# Designing a nanobody against a PilT protein

The target is a PilT protein from Thermoplasmatales, possibly a single domain of it.

Target sequence: MEDEIFYDTNVLYYAYDLSEPEKRKNCKSLVSKVFLGYAKGVISNQILVELHNALTRKLGVDPDTARVIVDSFIASENWRKVSYSYMTVKAALEISKAFRAPFLDSLIAETMKENGINQIITENEKDFIRIPGIKLKNPLR

The site is a mostly helical surface with adjoining loops, mixing nonpolar, polar and charged side chains. The binder is a nanobody of 115 residues, numbered sequentially rather than by an antibody scheme.

Starting binder: QVQLVESGGALVQPGGSLRLSCAASGFTISGYVMRWYRQAPGKEREWVAGMVFFLNYTSYEDSVKGRFTISRDDARNTVYLQMNSLKPEDTAVYYCNVYLGGSYWGQGTQVTVSS

Modelled complex:
Amino acid sequence: MEDEIFYDTNVLYYAYDLSEPEKRKNCKSLVSKVFLGYAKGVISNQILVELHNALTRKLGVDPDTARVIVDSFIASENWRKVSYSYMTVKAALEISKAFRAPFLDSLIAETMKENGINQIITENEKDFIRIPGIKLKNPLR
Amino acid sequence: QVQLVESGGALVQPGGSLRLSCAASGFTISGYVMRWYRQAPGKEREWVAGMVFFLNYTSYEDSVKGRFTISRDDARNTVYLQMNSLKPEDTAVYYCNVYLGGSYWGQGTQVTVSS
Repeated sequence: MEDEIFYDTNVLYYAYDLSEPEKRKNCKSLVSKVFLGYAKGVISNQILVELHNALTRKLGVDPDTARVIVDSFIASENWRKVSYSYMTVKAALEISKAFRAPFLDSLIAETMKENGINQIITENEKDFIRIPGIKLKNPLR
Repeated sequence: QVQLVESGGALVQPGGSLRLSCAASGFTISGYVMRWYRQAPGKEREWVAGMVFFLNYTSYEDSVKGRFTISRDDARNTVYLQMNSLKPEDTAVYYCNVYLGGSYWGQGTQVTVSS
């Protein structure tokens, strides 16, 4: 059936980024298809936090609008929400050191592993290629 | 309290047009996915159209594509379905839907297309 795919923060915020029309076109379609139930998408508490930060600090979205956007992901029946714990952080620190991968991407990878998810859609392929067991999809190719 | 109220259903001849309205209260439509469904007598309710508000992304069932348009008026907290080139097969009760921690439906509005 449909495989669950984890969505990296950049894919989400590009859907709202008016200054990047090519990236927005692709990511808007992908994100909307999850909202509409055509695809199974997974995000985590880390992704929700990072999305709010990207909307307000990178895209200049006003706080009230950013709040409603983030809540739309939380409220959606079609977005599966998963969470990392403090033990996930510990494992991510070890993976980041072992594979010389960025810590926050290692935290995403460990969150995925704990929830049985091995595919991620992201623009930042090179950050995840160092981490074993992750299948990459880039919506911009 | 979340409430959806459909209106605008009528009897029209084939080739005619109608605009359905879905007035929402208890939430702001701009944060959510709004959908139209329809149910013909003796058939299951089928999805017709959907809108992902902040993304301005719309999607349509194949048989209505190019004839129906979903839109909104944020000031009135209302979603519309413009139906053009109506066919007898479009005869149904039309329902508005939102999901926000649970599925909410309006009471429906009857559209009848008869020659």

All structures and binding effects here come from calculation, not experiment. Each variant is compared with its parent, the best design up to that point.

## Variant 1

Q: Is complex formation predicted to be favoured by V to T at position 33 and G to Y at position 101?

A: Favoured, and this variant becomes the parent. In CDR3, glycine only grazes the target's A75, whereas tyrosine lies against D71, I74 and A75 and hydrogen-bonds to D71. In CDR1, T33 touches the target's F35 more lightly than valine does. The added ring and hydroxyl plausibly drive the gain, although the mutations arrive together.

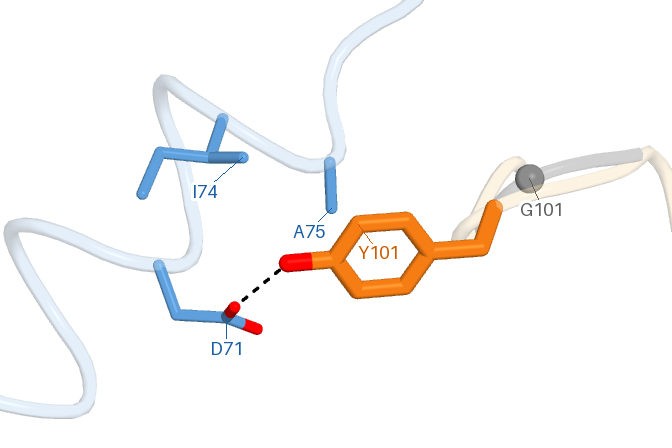
G to Y at position 101, with the old side chain gray, the new one orange and the target's D71, I74 and A75 blue. Throughout, dashed lines are the polar contacts of just the one model drawn; the text follows the consensus of the predictions, so the two can differ.

## Variant 2

Q: How are L to E at position 55 and S to D at position 59 predicted to alter the interaction?

A: It is diminished, so the parent stays. L55, in CDR2, nestles among the target's A15, Y16, K28, V31 and S32, and its backbone hydrogen-bonds to K28. Glutamate merely brushes K28. Since D59 keeps serine's hydrogen bond to the target's Y38, the likelier cost is putting a charge where leucine covers a largely nonpolar patch.

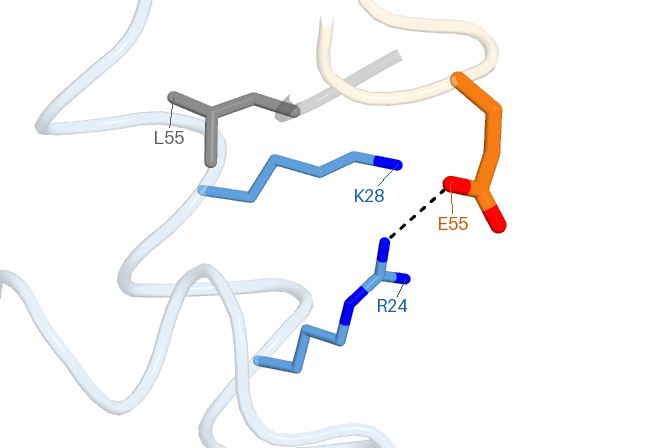
L to E at position 55 near the target's R24 and K28, with the old binder laid onto the new pose.

## Variant 3

Q: With L to E at position 55 and Y to F at position 99, how does the binder compare with its parent?

A: It probably underperforms by a wide margin and is dropped. No reliable bound arrangement emerges, so new contacts cannot be read. Leucine is again removed from its patch, while CDR3's Y99, which rests against the target's A75, S76 and E77, loses its hydroxyl. The shared glutamate is a suspect, but the second mutation may add to the damage.

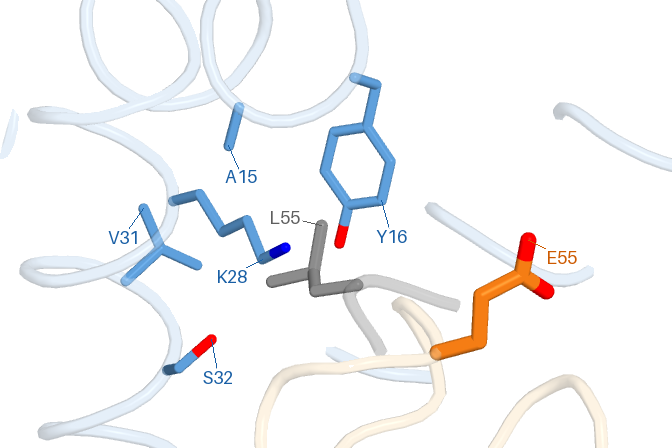
L to E at position 55, laid onto the parent's pose beside the target's A15, Y16, K28, V31 and S32.

## Variant 4

Q: What verdict would you give F to M at position 54 and G to Q at position 102?

A: Favourable; predicted binding goes up, and both mutations carry forward. In CDR2, phenylalanine meets the target's T65, V68 and I69, while methionine reaches Y16 and I69. Its flexible, nonpolar chain may fit there more easily than a rigid ring. Q102 makes no lasting contact, but neighbouring Y101 gains a backbone-to-backbone hydrogen bond with the target's A75, so either mutation could contribute.

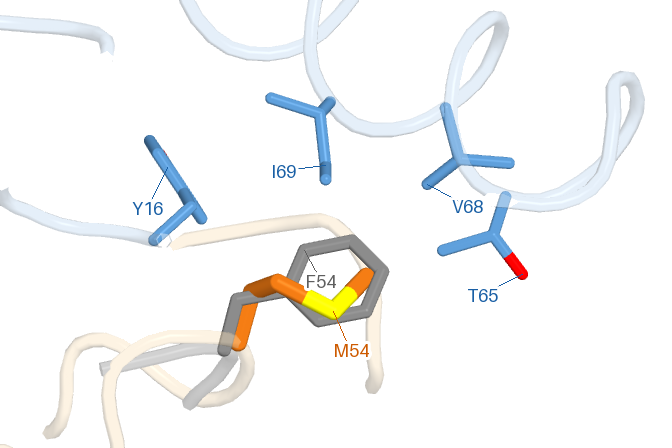
F to M at position 54, with the target's Y16, T65, V68 and I69.

## Variant 5

Q: Would V to T at position 52 and Y to F at position 57 tighten or loosen the modelled grip?

A: Loosen it, so neither is kept. In CDR2, T52 retains valine's contacts with the target's S32, F35 and L36 and adds a hydrogen bond to S32. F57 keeps tyrosine's contacts except the one with the target's K28. That loss may matter, or the threonine hydroxyl may be costly to bury beside nonpolar residues.

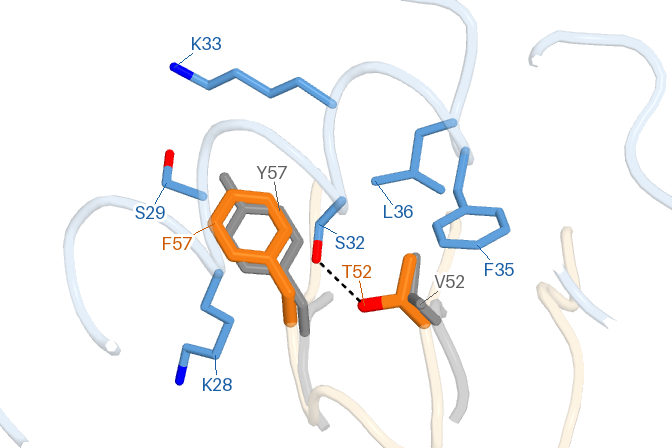
Y to F at position 57 and V to T at position 52, with the target's K28, S29, S32, K33, F35 and L36.

## Variant 6

Q: Might Y to K at position 32 and L to Y at position 55 be expected to weaken binding?

A: Yes, much poorer binding is expected, and the parent stands. The model cannot place this binder with any certainty. In the parent, CDR1's Y32 hydrogen-bonds to the target's D71 and leans on S72. Lysine may fail to reproduce that geometry despite its complementary charge, and tyrosine may be too bulky for leucine's niche.

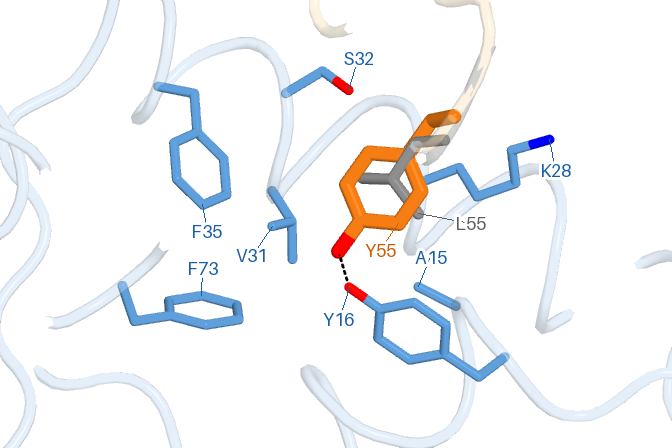
L to Y at position 55, with the target's A15, Y16, K28, V31, S32, F35 and F73.

## Variant 7

Q: Is complex formation predicted to be favoured by S to R at position 30, G to S at position 50, Y to E at position 57 and L to I at position 100?

A: Favoured, and all four enter the new parent. In CDR1, R30 hydrogen-bonds to the target's T65, where serine has no lasting contact. E57 gives up tyrosine's contacts with the target's S29 and L36 but forms a salt bridge with K28. S50 and I100 touch the target only lightly, like their predecessors.

Elsewhere, the binder's T28 gains contact with the target's V68, while the hydrogen bonds from R35 to the target's F35 backbone and from L55's backbone to K28 disappear. The new polar pairings may outweigh these losses, though no mutation is isolated.

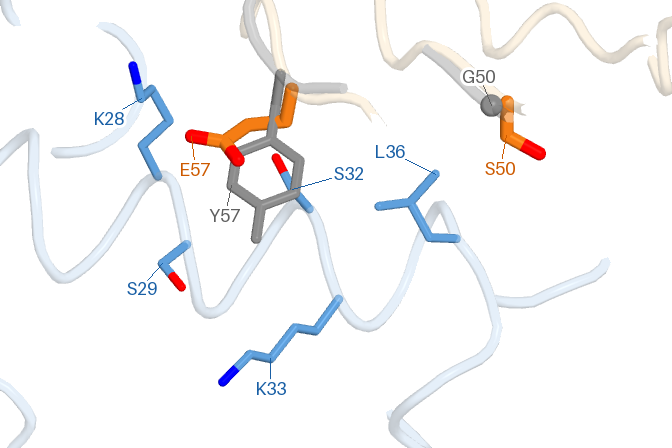
Y to E at position 57 and G to S at position 50, with the target's K28, S29, S32, K33 and L36.

## Variant 8

Q: How are Y to T at position 32 and M to I at position 54 predicted to alter the interaction?

A: It is diminished, and the parent is retained. T32 loses tyrosine's hold on the target's D71 and S72. I54 still meets the target's I69 but not Y16 or T65. Both replacements are shorter and branch near the backbone, so they probably lack the reach.

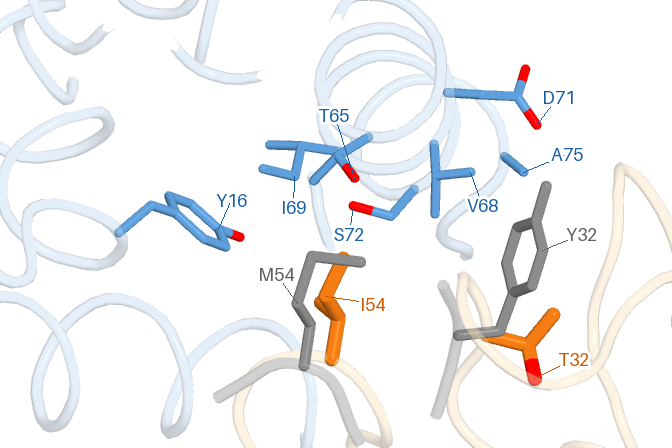
M to I at position 54 and Y to T at position 32, with the target's Y16, T65, V68, I69, D71, S72 and A75.

## Variant 9

Q: With N to D at position 56, how does the binder compare with its parent?

A: It probably matches the parent, which stays. Neither side chain at this CDR2 position engages the target consistently, so the added charge seems to matter little. The binder's L55 regains its backbone hydrogen bond to the target's K28 without evident benefit.

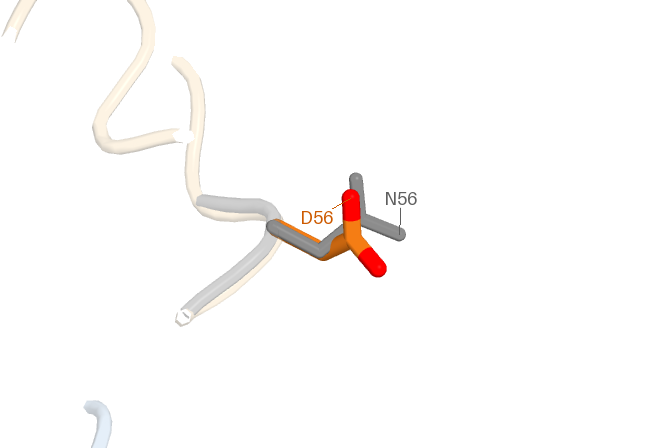
N to D at position 56, with no target residue close enough to draw.

## Variant 10

Q: What verdict would you give T to S at position 58?

A: Neutral; predicted binding is about flat, and the mutation is not kept. Both residues only skim the target's L36 from CDR2, so threonine's methyl group appears dispensable. The binder's V52 loses contact with the target's S32, and S59 with L36, at little apparent cost.

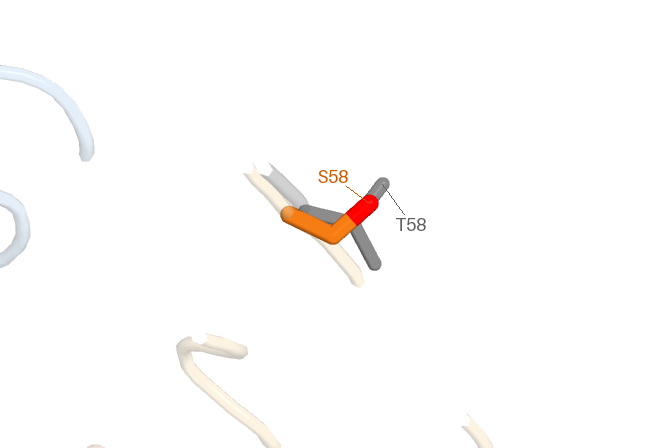
T to S at position 58, with no target residue near enough to show.

## Variant 11

Q: Would V to Q at position 52, L to V at position 55, E to L at position 57 and Y to H at position 101 tighten or loosen the modelled grip?

A: Loosen it greatly, so the parent remains. No trustworthy complex is predicted. The mutations make one nonpolar contact residue polar, shorten another, remove the charge that pairs with the target's K28 and shrink the ring beside D71. Any of these could hurt, and their shares cannot be separated.

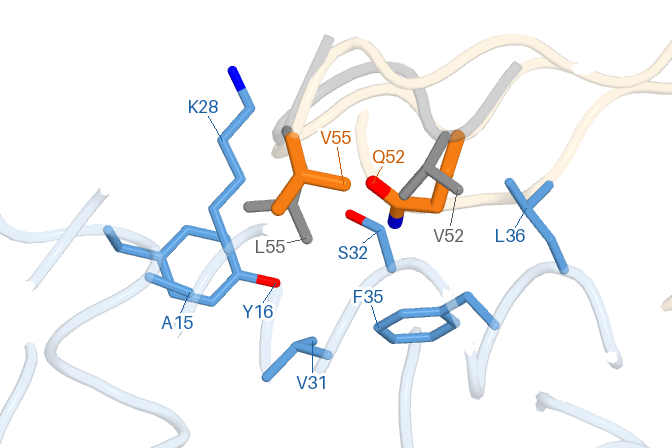
L to V at position 55 and V to Q at position 52, with the target's A15, Y16, K28, V31, S32, F35 and L36.

## Variant 12

Q: Might R to S at position 30, M to E at position 54, Y to N at position 99 and I to V at position 100 be expected to weaken binding?

A: Yes, far poorer binding is expected, and none is kept. S30 loses the hydrogen bond to the target's T65. E54 keeps contact with the target's Y16 but leaves T65 and I69, a mostly nonpolar setting that probably suits a charge poorly. N99 gains a hydrogen bond to the target's E77 but abandons S76, while V100 changes little.

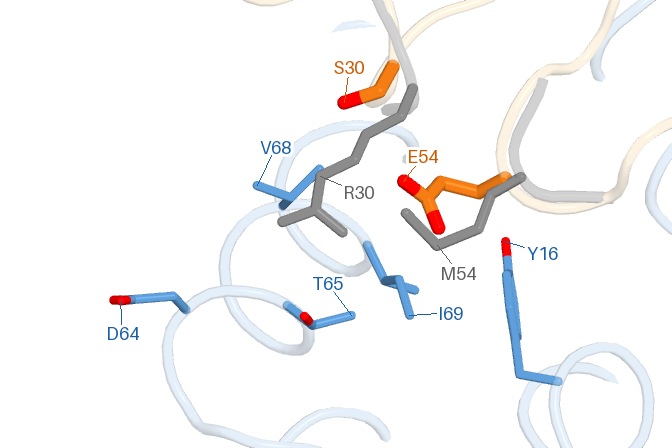
M to E at position 54 and R to S at position 30, with the target's Y16, D64, T65, V68 and I69.

## Variant 13

Q: Is complex formation predicted to be favoured by R to H at position 30 and Y to R at position 99?

A: Strongly disfavoured, leaving the parent in place. H30 makes no hydrogen bond to the target's T65, and the binder's T28 slips off V68. R99 forms a salt bridge with the target's E77 but loses tyrosine's contact with S76. An exposed charge pair competes with water, which may be why it fails to compensate.

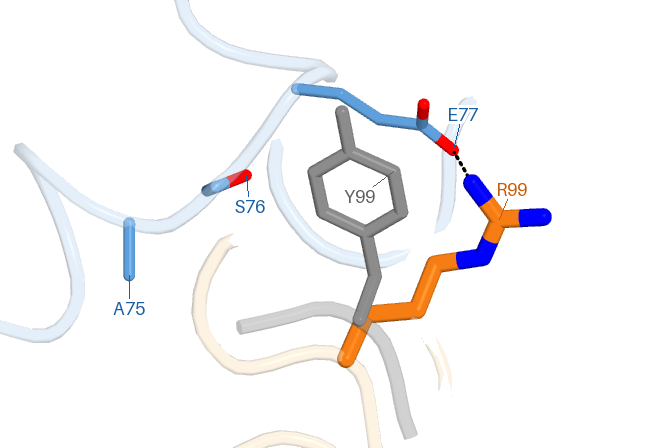
Y to R at position 99, with the target's A75, S76 and E77.

## Variant 14

Q: How are R to N at position 35 and M to V at position 54 predicted to alter the interaction?

A: It is greatly diminished, so both are discarded. In this parent, CDR1's R35 forms a salt bridge with the target's E77, which the shorter, neutral asparagine cannot replace. V54 touches the target's Y16 but not T65 or I69, again suggesting that this position needs length.

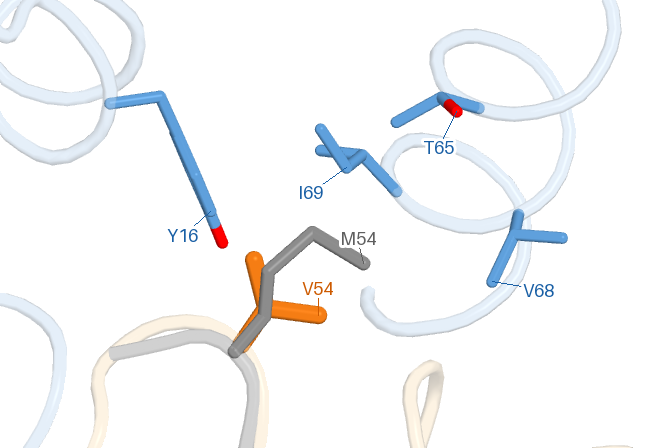
M to V at position 54, with the target's Y16, T65, V68 and I69.

## Variant 15

Q: With F to V at position 53, how does the binder compare with its parent?

A: It probably outperforms the parent and replaces it. The contacts do not explain why: neither residue holds on to the target, and the binder's S59 even loses contact with the target's L36. An effect on the shape of CDR2 is possible, but only a guess.

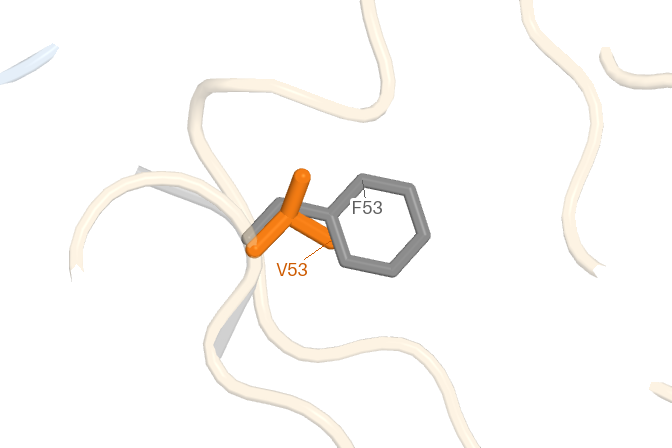
F to V at position 53, with no target residue within drawing range.

## Variant 16

Q: What verdict would you give S to G at position 59 and Y to R at position 101?

A: Unfavourable; predicted binding goes down, and the parent stays. G59 reduces serine's contact with the target's Y38 to a graze. R101 forms a salt bridge with the target's D71 and keeps the backbone hydrogen bond with A75, but loses I74. The ring's broad contact may be worth more than the charge, though glycine could share the blame.

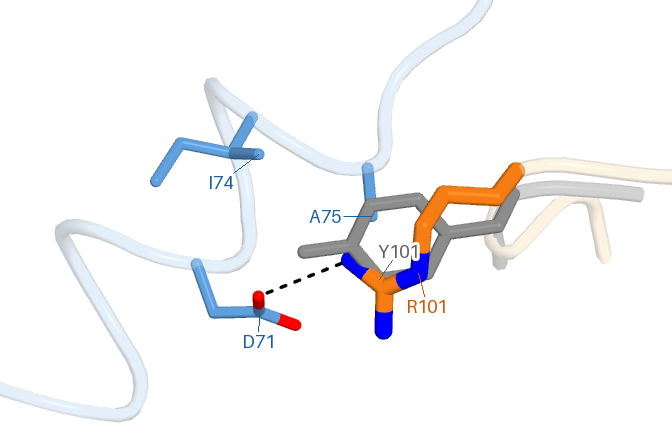
Y to R at position 101, with the target's D71, I74 and A75.

## Variant 17

Q: Would Y to D at position 32, S to Y at position 50, S to L at position 59 and Y to S at position 101 tighten or loosen the modelled grip?

A: Loosen it sharply, and the variant is set aside. The calculation finds no dependable binding position. Both tyrosines that hydrogen-bond to the target's D71 are gone, and D32 may repel that aspartate. The bulkier Y50 and L59 could also crowd the target's L36 and Y38.

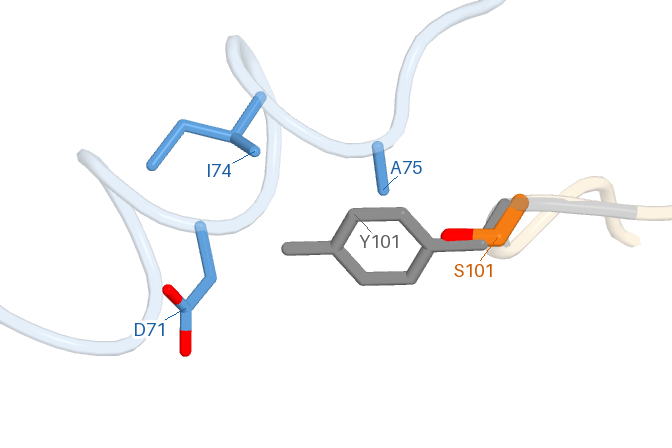
Y to S at position 101, with the target's D71, I74 and A75.

## Variant 18

Q: Might T to V at position 33 and Y to S at position 101 be expected to weaken binding?

A: Yes, poorer binding is expected, so the parent holds. V33 restores closer contact with the target's F35. S101 keeps the backbone hydrogen bond with the target's A75 but loses the ring's contacts and the hydrogen bond to D71. This points to tyrosine as the useful mutation in variant 1, although position 33 changes in both.

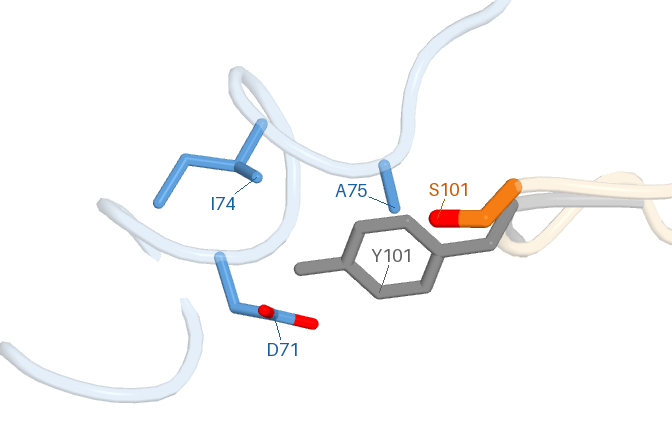
Y to S at position 101, beside the target's D71, I74 and A75.

## What the target wants

The best design is variant 15, which also carries the mutations of variants 1, 4 and 7. It is predicted to bind far better than the start, with a confidently modelled interface.

Final binder: QVQLVESGGALVQPGGSLRLSCAASGFTIRGYTMRWYRQAPGKEREWVASMVVMLNETSYEDSVKGRFTISRDDARNTVYLQMNSLKPEDTAVYYCNVYIYQSYWGQGTQVTVSS

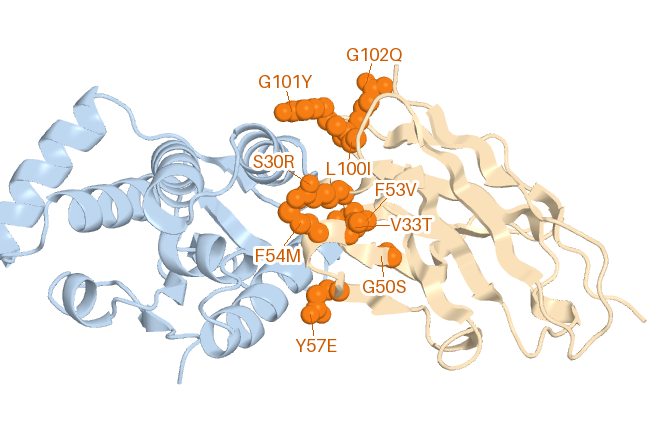
The final complex, with the target pale blue, the binder pale orange and side chains that differ from the start as orange spheres.

The predictions favour a nonpolar core in CDR2: valine at 52 against the target's S32, F35 and L36, flexible methionine at 54 against Y16 and I69, and leucine at 55 among A15, Y16, K28 and V31. They also favour tyrosines at binder positions 32 and 101, both hydrogen-bonding to the target's D71, and at 99, covering S76 and E77.

Around these, they favour long polar side chains with partners: the binder's R30 with the target's T65, R35 with E77, and E57 with K28. Valine is preferred to phenylalanine at binder position 53 for unclear reasons, while 56 and 58 tolerate the conservative mutations tried.

Most of these preferences are inferred from combined mutations. With that caution, the predictions argue against charge at 54 or 55, short branched residues at 54, a larger or smaller residue at 55, and trading an interface tyrosine for a new salt bridge or hydrogen bond.